The binder covers a surface made largely of loops, where aromatic and aliphatic side chains lie between charged patches and the end of the target's chain. The target is TrmO, a tRNA methyltransferase from Spirochaetota, and the binder is a helical miniprotein of 63 residues. Nothing here is assayed: all structures and effects on binding are predicted by a model.

Target: MEDLRMKTEFMEIGHIRTDGEYRIEVIPRLRDGLAGLEDFGHVVVLWFANKTSQIAVDQWMFDSPYRSCTHQLGIFATRGPIRPNAICSSVVKLLSVDREKGTVTIDWIDADADTPVLDIKPYHPSMDRIREVAMPSWCSHWPLWAEDSGTFDWENEFRF

Starting binder: MSKKEKLKALGIPDKRLVKRVMWYFFFFDRTEDEEDKELIKEIINNALARYQKDPDDVDDLLF

Here is the predicted structure of the unmutated complex.
Amino acid sequence: MEDLRMKTEFMEIGHIRTDGEYRIEVIPRLRDGLAGLEDFGHVVVLWFANKTSQIAVDQWMFDSPYRSCTHQLGIFATRGPIRPNAICSSVVKLLSVDREKGTVTIDWIDADADTPVLDIKPYHPSMDRIREVAMPSWCSHWPLWAEDSGTFDWENEFRF
Amino acid sequence: MSKKEKLKALGIPDKRLVKRVMWYFFFFDRTEDEEDKELIKEIINNALARYQKDPDDVDDLLF
């Protein structure tokens, strides 16, 4: 018998659209929550990889897939998309907000069309920027700026 | 060709998508349940839809 107190529910605030400009379409009753967002240059999008959540995983510790990591990693030491709760986070450039239509237009997001969005927050340096970042040696050569990740040779970072 | 060579051949402009797909490959190899394997294939196919013309092309990437 499952303990119901082990589950938490989230409301989807909108969905990803990719049939043209990348955007988030926010449900009508929440559109007022977009007021003032348009003045920020970047946003943090929390989205749910709902398709991957169906995959059963027996063990969340594994030999690292990364070439430079010679030991096991647990899923929480990774940003891999298949995880116990497939909550994903993307910092993206905000291009425009249309409050009447509930449309948040962004430059790009690594999520499929119709992916549920759980939350949108403005990117705040006071919250999201860390001056001195400690990282394991096996990933210390990865890009230090998000803008550089799109051109980095990620294929070569995996063993296979 | 290796999986990474096959992905490079698709000419994906934003490599963050490639990083995500490489994680799907990793879990595909570790997944024994055939229904889950088919789901991972569908996920990869959807993620790469703009760069492949044929849904069966995902089998070439995985095998």

Each mutant is compared with the parent, the best design up to that point. Binder residues are spelled out (lysine 4), and target residues take three-letter names (Glu155).

## Mutant 1

The replacements are lysine 4 to arginine, lysine 19 to arginine, aspartate 36 to asparagine and asparagine 46 to arginine. The old residues touch, respectively, Glu155 and Phe158; Trp154 and Phe158; Ile55 and Ala56; and, faintly, Lys51 and Asp112. Together the replacements produce a predicted gain in binding, and this mutant becomes the parent. Arginine 4 hydrogen-bonds to the backbone of Glu155, Phe158 and Phe160, and arginine 46 lies against Asp112, though no single replacement can be credited.

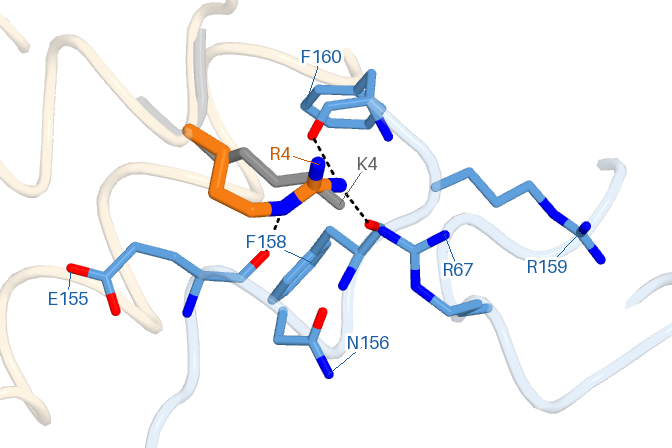
Lysine 4 to arginine near Glu155, Phe158 and Phe160, with the old side chain gray, the new orange and the target blue. Only one of the repeated predictions is pictured each time, with dashes for its possible hydrogen bonds; the description keeps to bonds found in a majority of the models.

## Mutant 2

Arginine 4, which holds the target's tail, changes to asparagine, and glutamate 38, with no steady contact, to glutamine. The model leaves the interface about as strong, so the parent stays. Asparagine reaches only Glu155, suggesting that arginine's additional hydrogen bonds are dispensable.

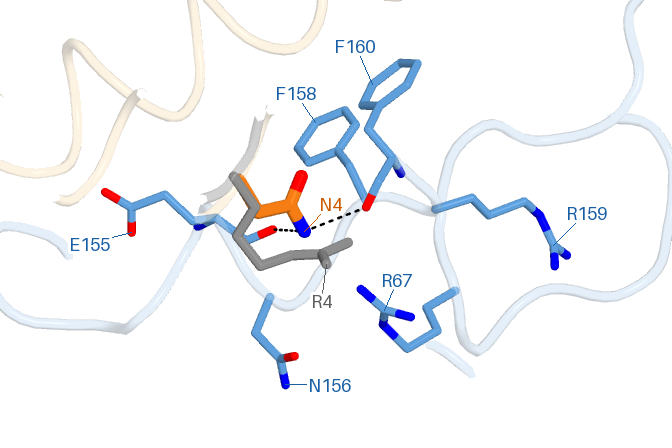
Arginine 4 to asparagine near Glu155 and Phe160.

## Mutant 3

Here asparagine 36 changes to aspartate, leucine 39 to lysine and arginine 46 to serine. The first two lie on the Gln54 to Ala56 stretch, the third against Lys51 and Asp112. The computed interaction roughly matches that of the parent, which is retained. Aspartate 36 only grazes the target, but lysine 39 still meets Ile55, and serine 46 hydrogen-bonds to Lys51 and Asp112. This edge appears tolerant.

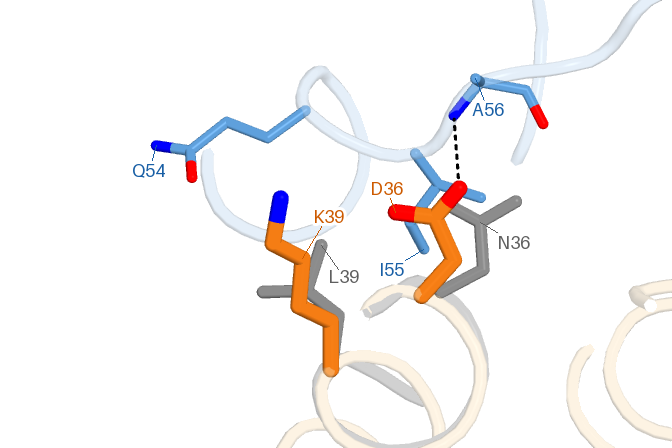
Asparagine 36 to aspartate and leucine 39 to lysine beside Gln54, Ile55 and Ala56.

## Mutant 4

This mutant changes lysine 15 to methionine, arginine 16 to glutamine, leucine 17 to glutamate and asparagine 36 to aspartate. The lysine forms a salt bridge with Glu155, the next two rest on Trp108, and the asparagine bonds to Ala56. Introduced into the parent, the set produces a large predicted loss in binding. The model finds no reliable placement for the binder. Stripping positive charge from helix 2, which faces acidic residues, may be responsible.

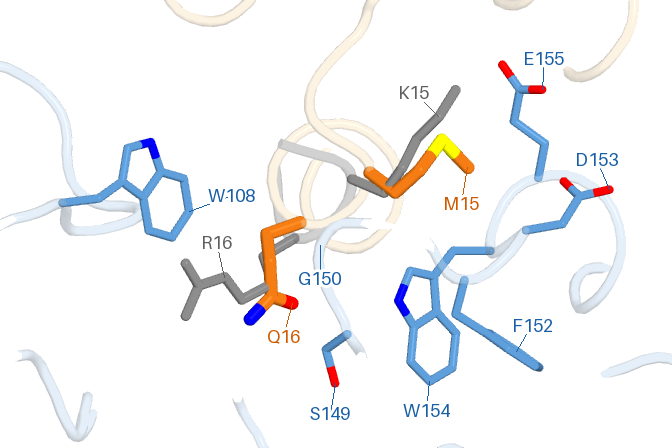
Lysine 15 to methionine and arginine 16 to glutamine near Trp108, Gly150 and Glu155.

## Mutant 5

Valine 18, against Trp154 and Glu155, changes to aspartate, and arginine 20, paired with Asp110 and Asp112, to threonine. The model says the pair weakens the interface. The salt bridges of position 20 vanish and aspartate 18 sits near Asp110, so repulsion probably takes the place of attraction.

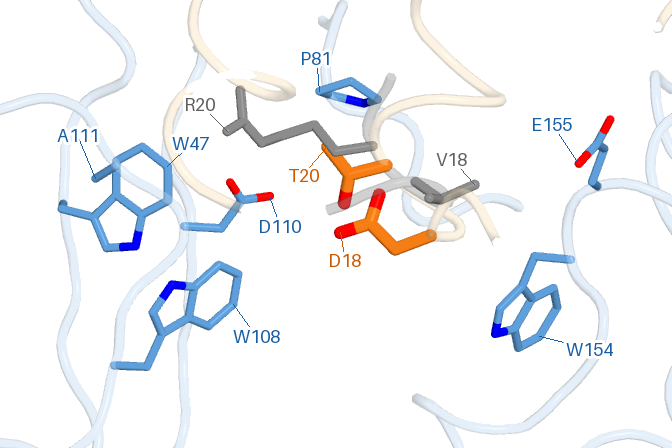
Arginine 20 to threonine and valine 18 to aspartate near Asp110, Trp154 and Glu155.

## Mutant 6

The replacements are arginine 16 to methionine, phenylalanine 26 to histidine and isoleucine 43 to leucine. The originals contact, in turn, Trp108, Ser149 and Gly150; Phe62, Pro65 and Phe160; and Lys51 and Thr52. Carrying them, the binder is predicted to interact far more weakly than the parent. Methionine loses Gly150 and histidine loses Phe160, while leucine keeps its partners. The missing charge or the more polar ring could be the cause.

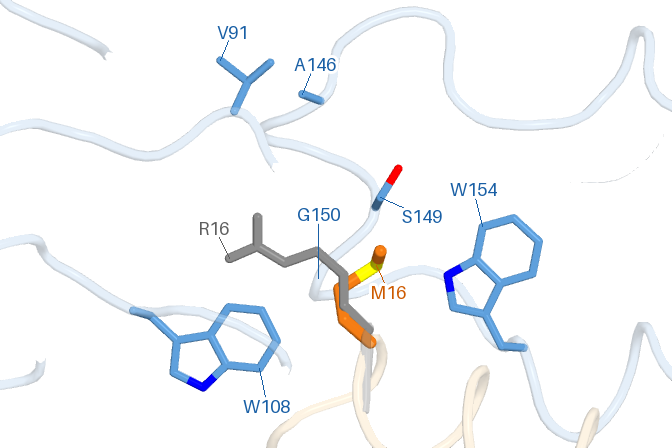
Arginine 16 to methionine near Trp108, Ser149 and Gly150.

## Mutant 7

Leucine 7, on Glu155, changes to methionine; phenylalanine 25, on Phe160, to isoleucine; and phenylalanine 63, without a steady partner, to tyrosine. They produce a computed gain in binding, making this the new parent. The replaced positions keep the same partners, and neighbouring bonds are both gained and lost, so the contacts offer no clear explanation.

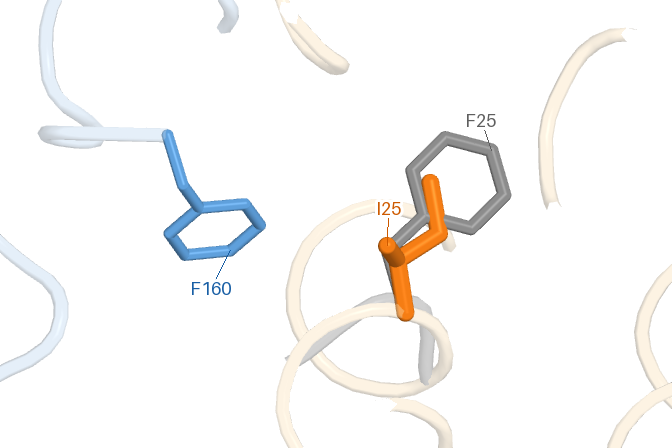
Phenylalanine 25 to isoleucine beside Phe160.

## Mutant 8

This mutant combines arginine 4 to glutamate, arginine 19 to lysine, phenylalanine 26 to arginine and arginine 50 to histidine. The old residues meet, respectively, the target's tail, Trp154, the Phe62 patch and Tyr22. In the model, the combination weakens the interface. Glutamate 4 pairs with Arg67 but releases the tail backbone, arginine 26 leaves Phe62, and histidine 50 loses Tyr22. The new salt bridge apparently cannot offset these losses.

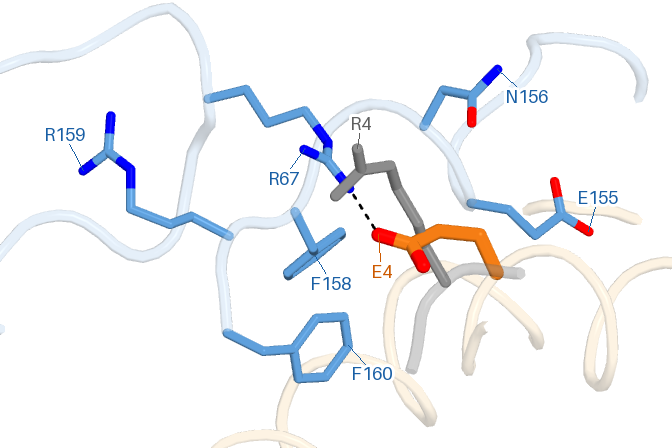
Arginine 4 to glutamate near Arg67 and Glu155.

## Mutant 9

Arginine 19, on Trp154, changes to proline, and methionine 22, on Phe158 and Phe160, to glutamine. The predicted interaction is weaker than the parent's. Both positions keep their partners, but proline probably strains helix 2, and a polar amide is a poor match for aromatic rings.

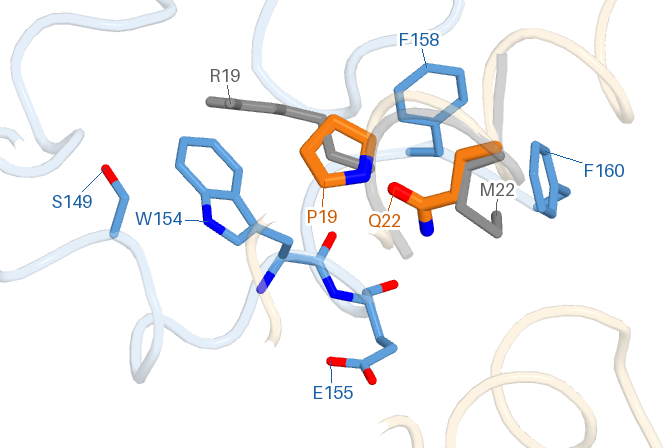
Methionine 22 to glutamine and arginine 19 to proline near Trp154, Phe158 and Phe160.

## Mutant 10

Arginine 16, resting on Trp108, changes to phenylalanine, and arginine 20, salt-bridged to Asp112, to tryptophan. Together they produce a predicted loss in binding. The binder shifts, phenylalanine finds no steady partner, and tryptophan hydrogen-bonds to Asp110 without replacing the salt bridge. Neutral rings seem ill suited to this acidic region.

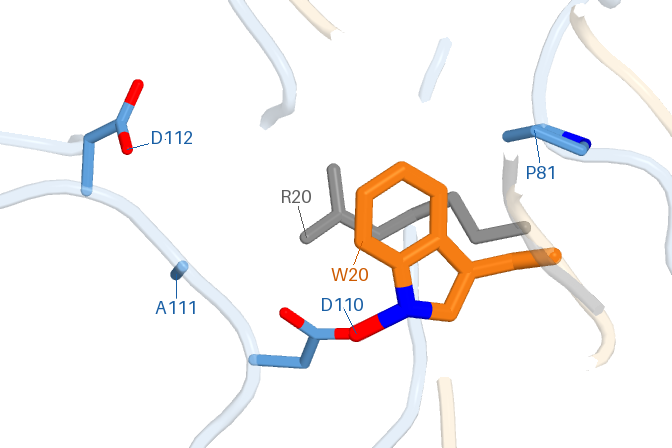
Arginine 20 to tryptophan near Asp110 and Asp112.

## Mutant 11

Lysine 15, which lies along Gly150 to Phe152 and pairs with Glu155, changes to serine. Phenylalanine 27, on Val57 and Ile82, changes to valine. The model says these weaken the interface. Serine bonds to the target's backbone but gives up the salt bridge, and valine reaches only Ile82. Both are probably too short.

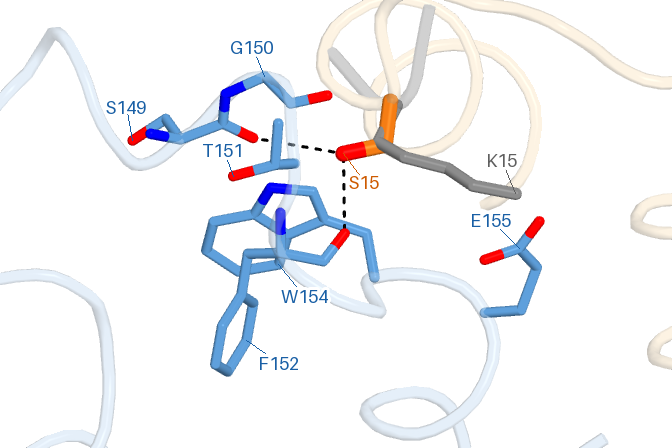
Lysine 15 to serine near Gly150, Phe152 and Glu155.

## Mutant 12

Serine 2, which grazes Phe160, changes to leucine, and arginine 20, touching Pro81, Asp110 and Asp112, to lysine. The binder now forms a stronger predicted interaction and becomes the parent. Leucine covers Phe160, while lysine forms a salt bridge and a backbone hydrogen bond with Asp110. Added nonpolar contact, the relocated charge or both may account for the gain.

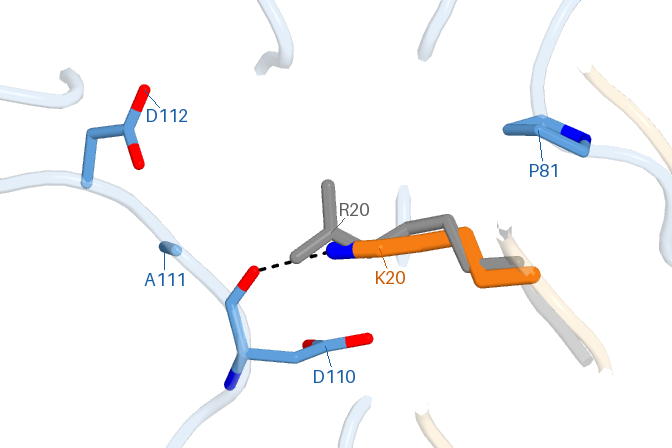
Arginine 20 to lysine near Asp110 and Asp112.

## Mutant 13

The replacements are aspartate 14 to proline, phenylalanine 27 to tyrosine, asparagine 36 to glutamine and isoleucine 43 to leucine. The aspartate brushes Trp108, the phenylalanine meets Val57, Phe62 and Ile82, the asparagine meets Ile55 and Ala56, and the isoleucine meets Thr52. The set produces a computed loss in binding. Tyrosine loses Phe62, glutamine loses Ile55, and lysine 15 loses its backbone bond to Gly150, perhaps because proline disturbs the start of helix 2.

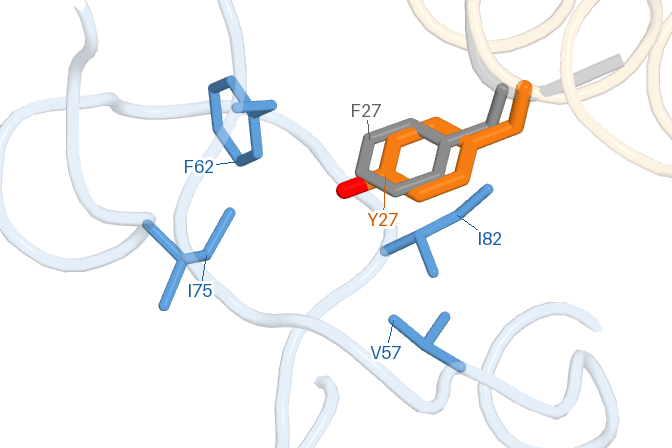
Phenylalanine 27 to tyrosine near Val57, Phe62 and Ile82.

## Mutant 14

Leucine 2, on Phe160, changes to tyrosine, and arginine 50, faintly touching Tyr22, to leucine. The model leaves the interface essentially intact, and the parent stays. Tyrosine also covers Phe160, suggesting that either bulky side chain serves, and the lost Tyr22 contact seems to matter little.

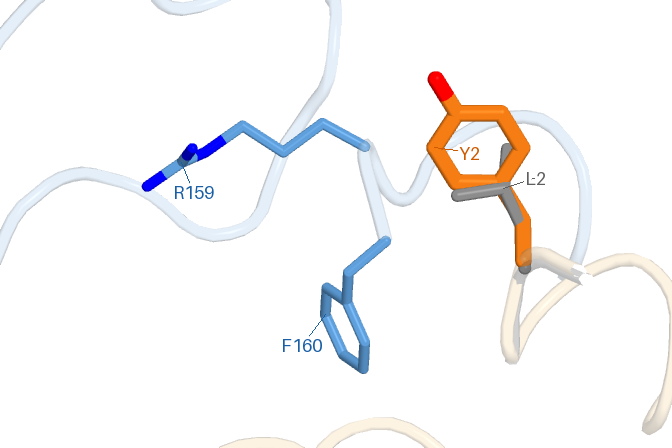
Leucine 2 to tyrosine beside Arg159 and Phe160.

## Mutant 15

Arginine 4, bonded to the tail backbone, changes to glutamate; isoleucine 25, on Phe160, to lysine; and asparagine 36, on Ile55 and Ala56, to glutamate. The predicted interaction is much weaker than the parent's. Glutamate 4 again trades backbone bonds for Arg67, glutamate 36 keeps its partners, and lysine 25 brings a charge to Phe160. Leucine 2 and phenylalanine 26 both leave that ring, suggesting that the cluster around it loosens.

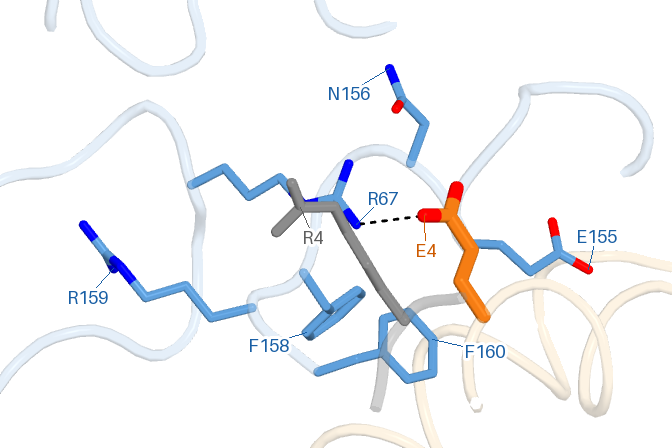
Arginine 4 to glutamate near Arg67, Glu155 and Phe160.

## Mutant 16

Lysine 3, on Phe160, changes to glutamine. Tyrosine 24, which hydrogen-bonds to Thr52 and rests on Pro81 and Ile82, changes to phenylalanine. The pair produces a large predicted loss in binding. The binder shifts, glutamine bonds to the tail backbone, and leucine 2 and arginine 4 lose contacts. Phenylalanine cannot bond to Thr52, but mutants 3 and 7 lack that bond without penalty, so its absence is an incomplete explanation.

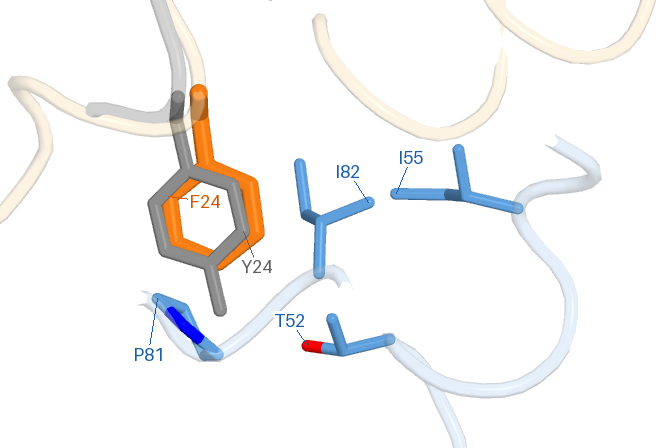
Tyrosine 24 to phenylalanine near Thr52, Pro81 and Ile82.

## The resulting design

The best design is mutant 12, which also carries the replacements of mutants 1 and 7. Its interface is modelled with confidence, and it is predicted to bind far better than the starting binder.

Final binder: MLKREKMKALGIPDKRLVRKVMWYIFFFDRTEDEENKELIKEIINRALARYQKDPDDVDDLLY

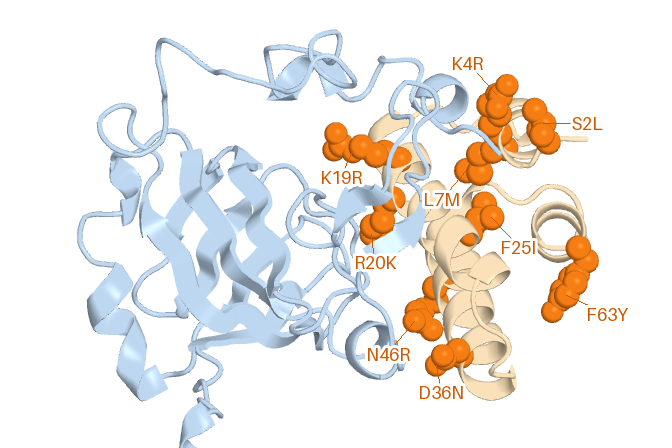
The final complex, with the target pale blue, the binder pale orange and side chains that differ from the start as orange spheres.

The predictions favor a hydrophobic face on helix 2. Tryptophan 23, never varied, lies among Phe62, Pro65, Tyr66, Pro81 and Phe158, flanked by tyrosine 24 and phenylalanines 26 and 27. Phe160 is best surrounded by largely nonpolar side chains at positions 2, 22 and 25. Toward the start of helix 2, the model prefers long, positive side chains: lysine 15 for Glu155, arginine 16 across Trp108 and lysine 20 for Asp110. Position 4 accepts arginine or asparagine, and positions 36, 39, 46 and 50 appear tolerant.

Because every mutant combines replacements, these preferences remain inferences. The predictions argue against acidic residues at positions 4, 17 and 18, neutral ones at 15, 16 and 20, proline in or just before helix 2, and smaller or more polar side chains in the hydrophobic face.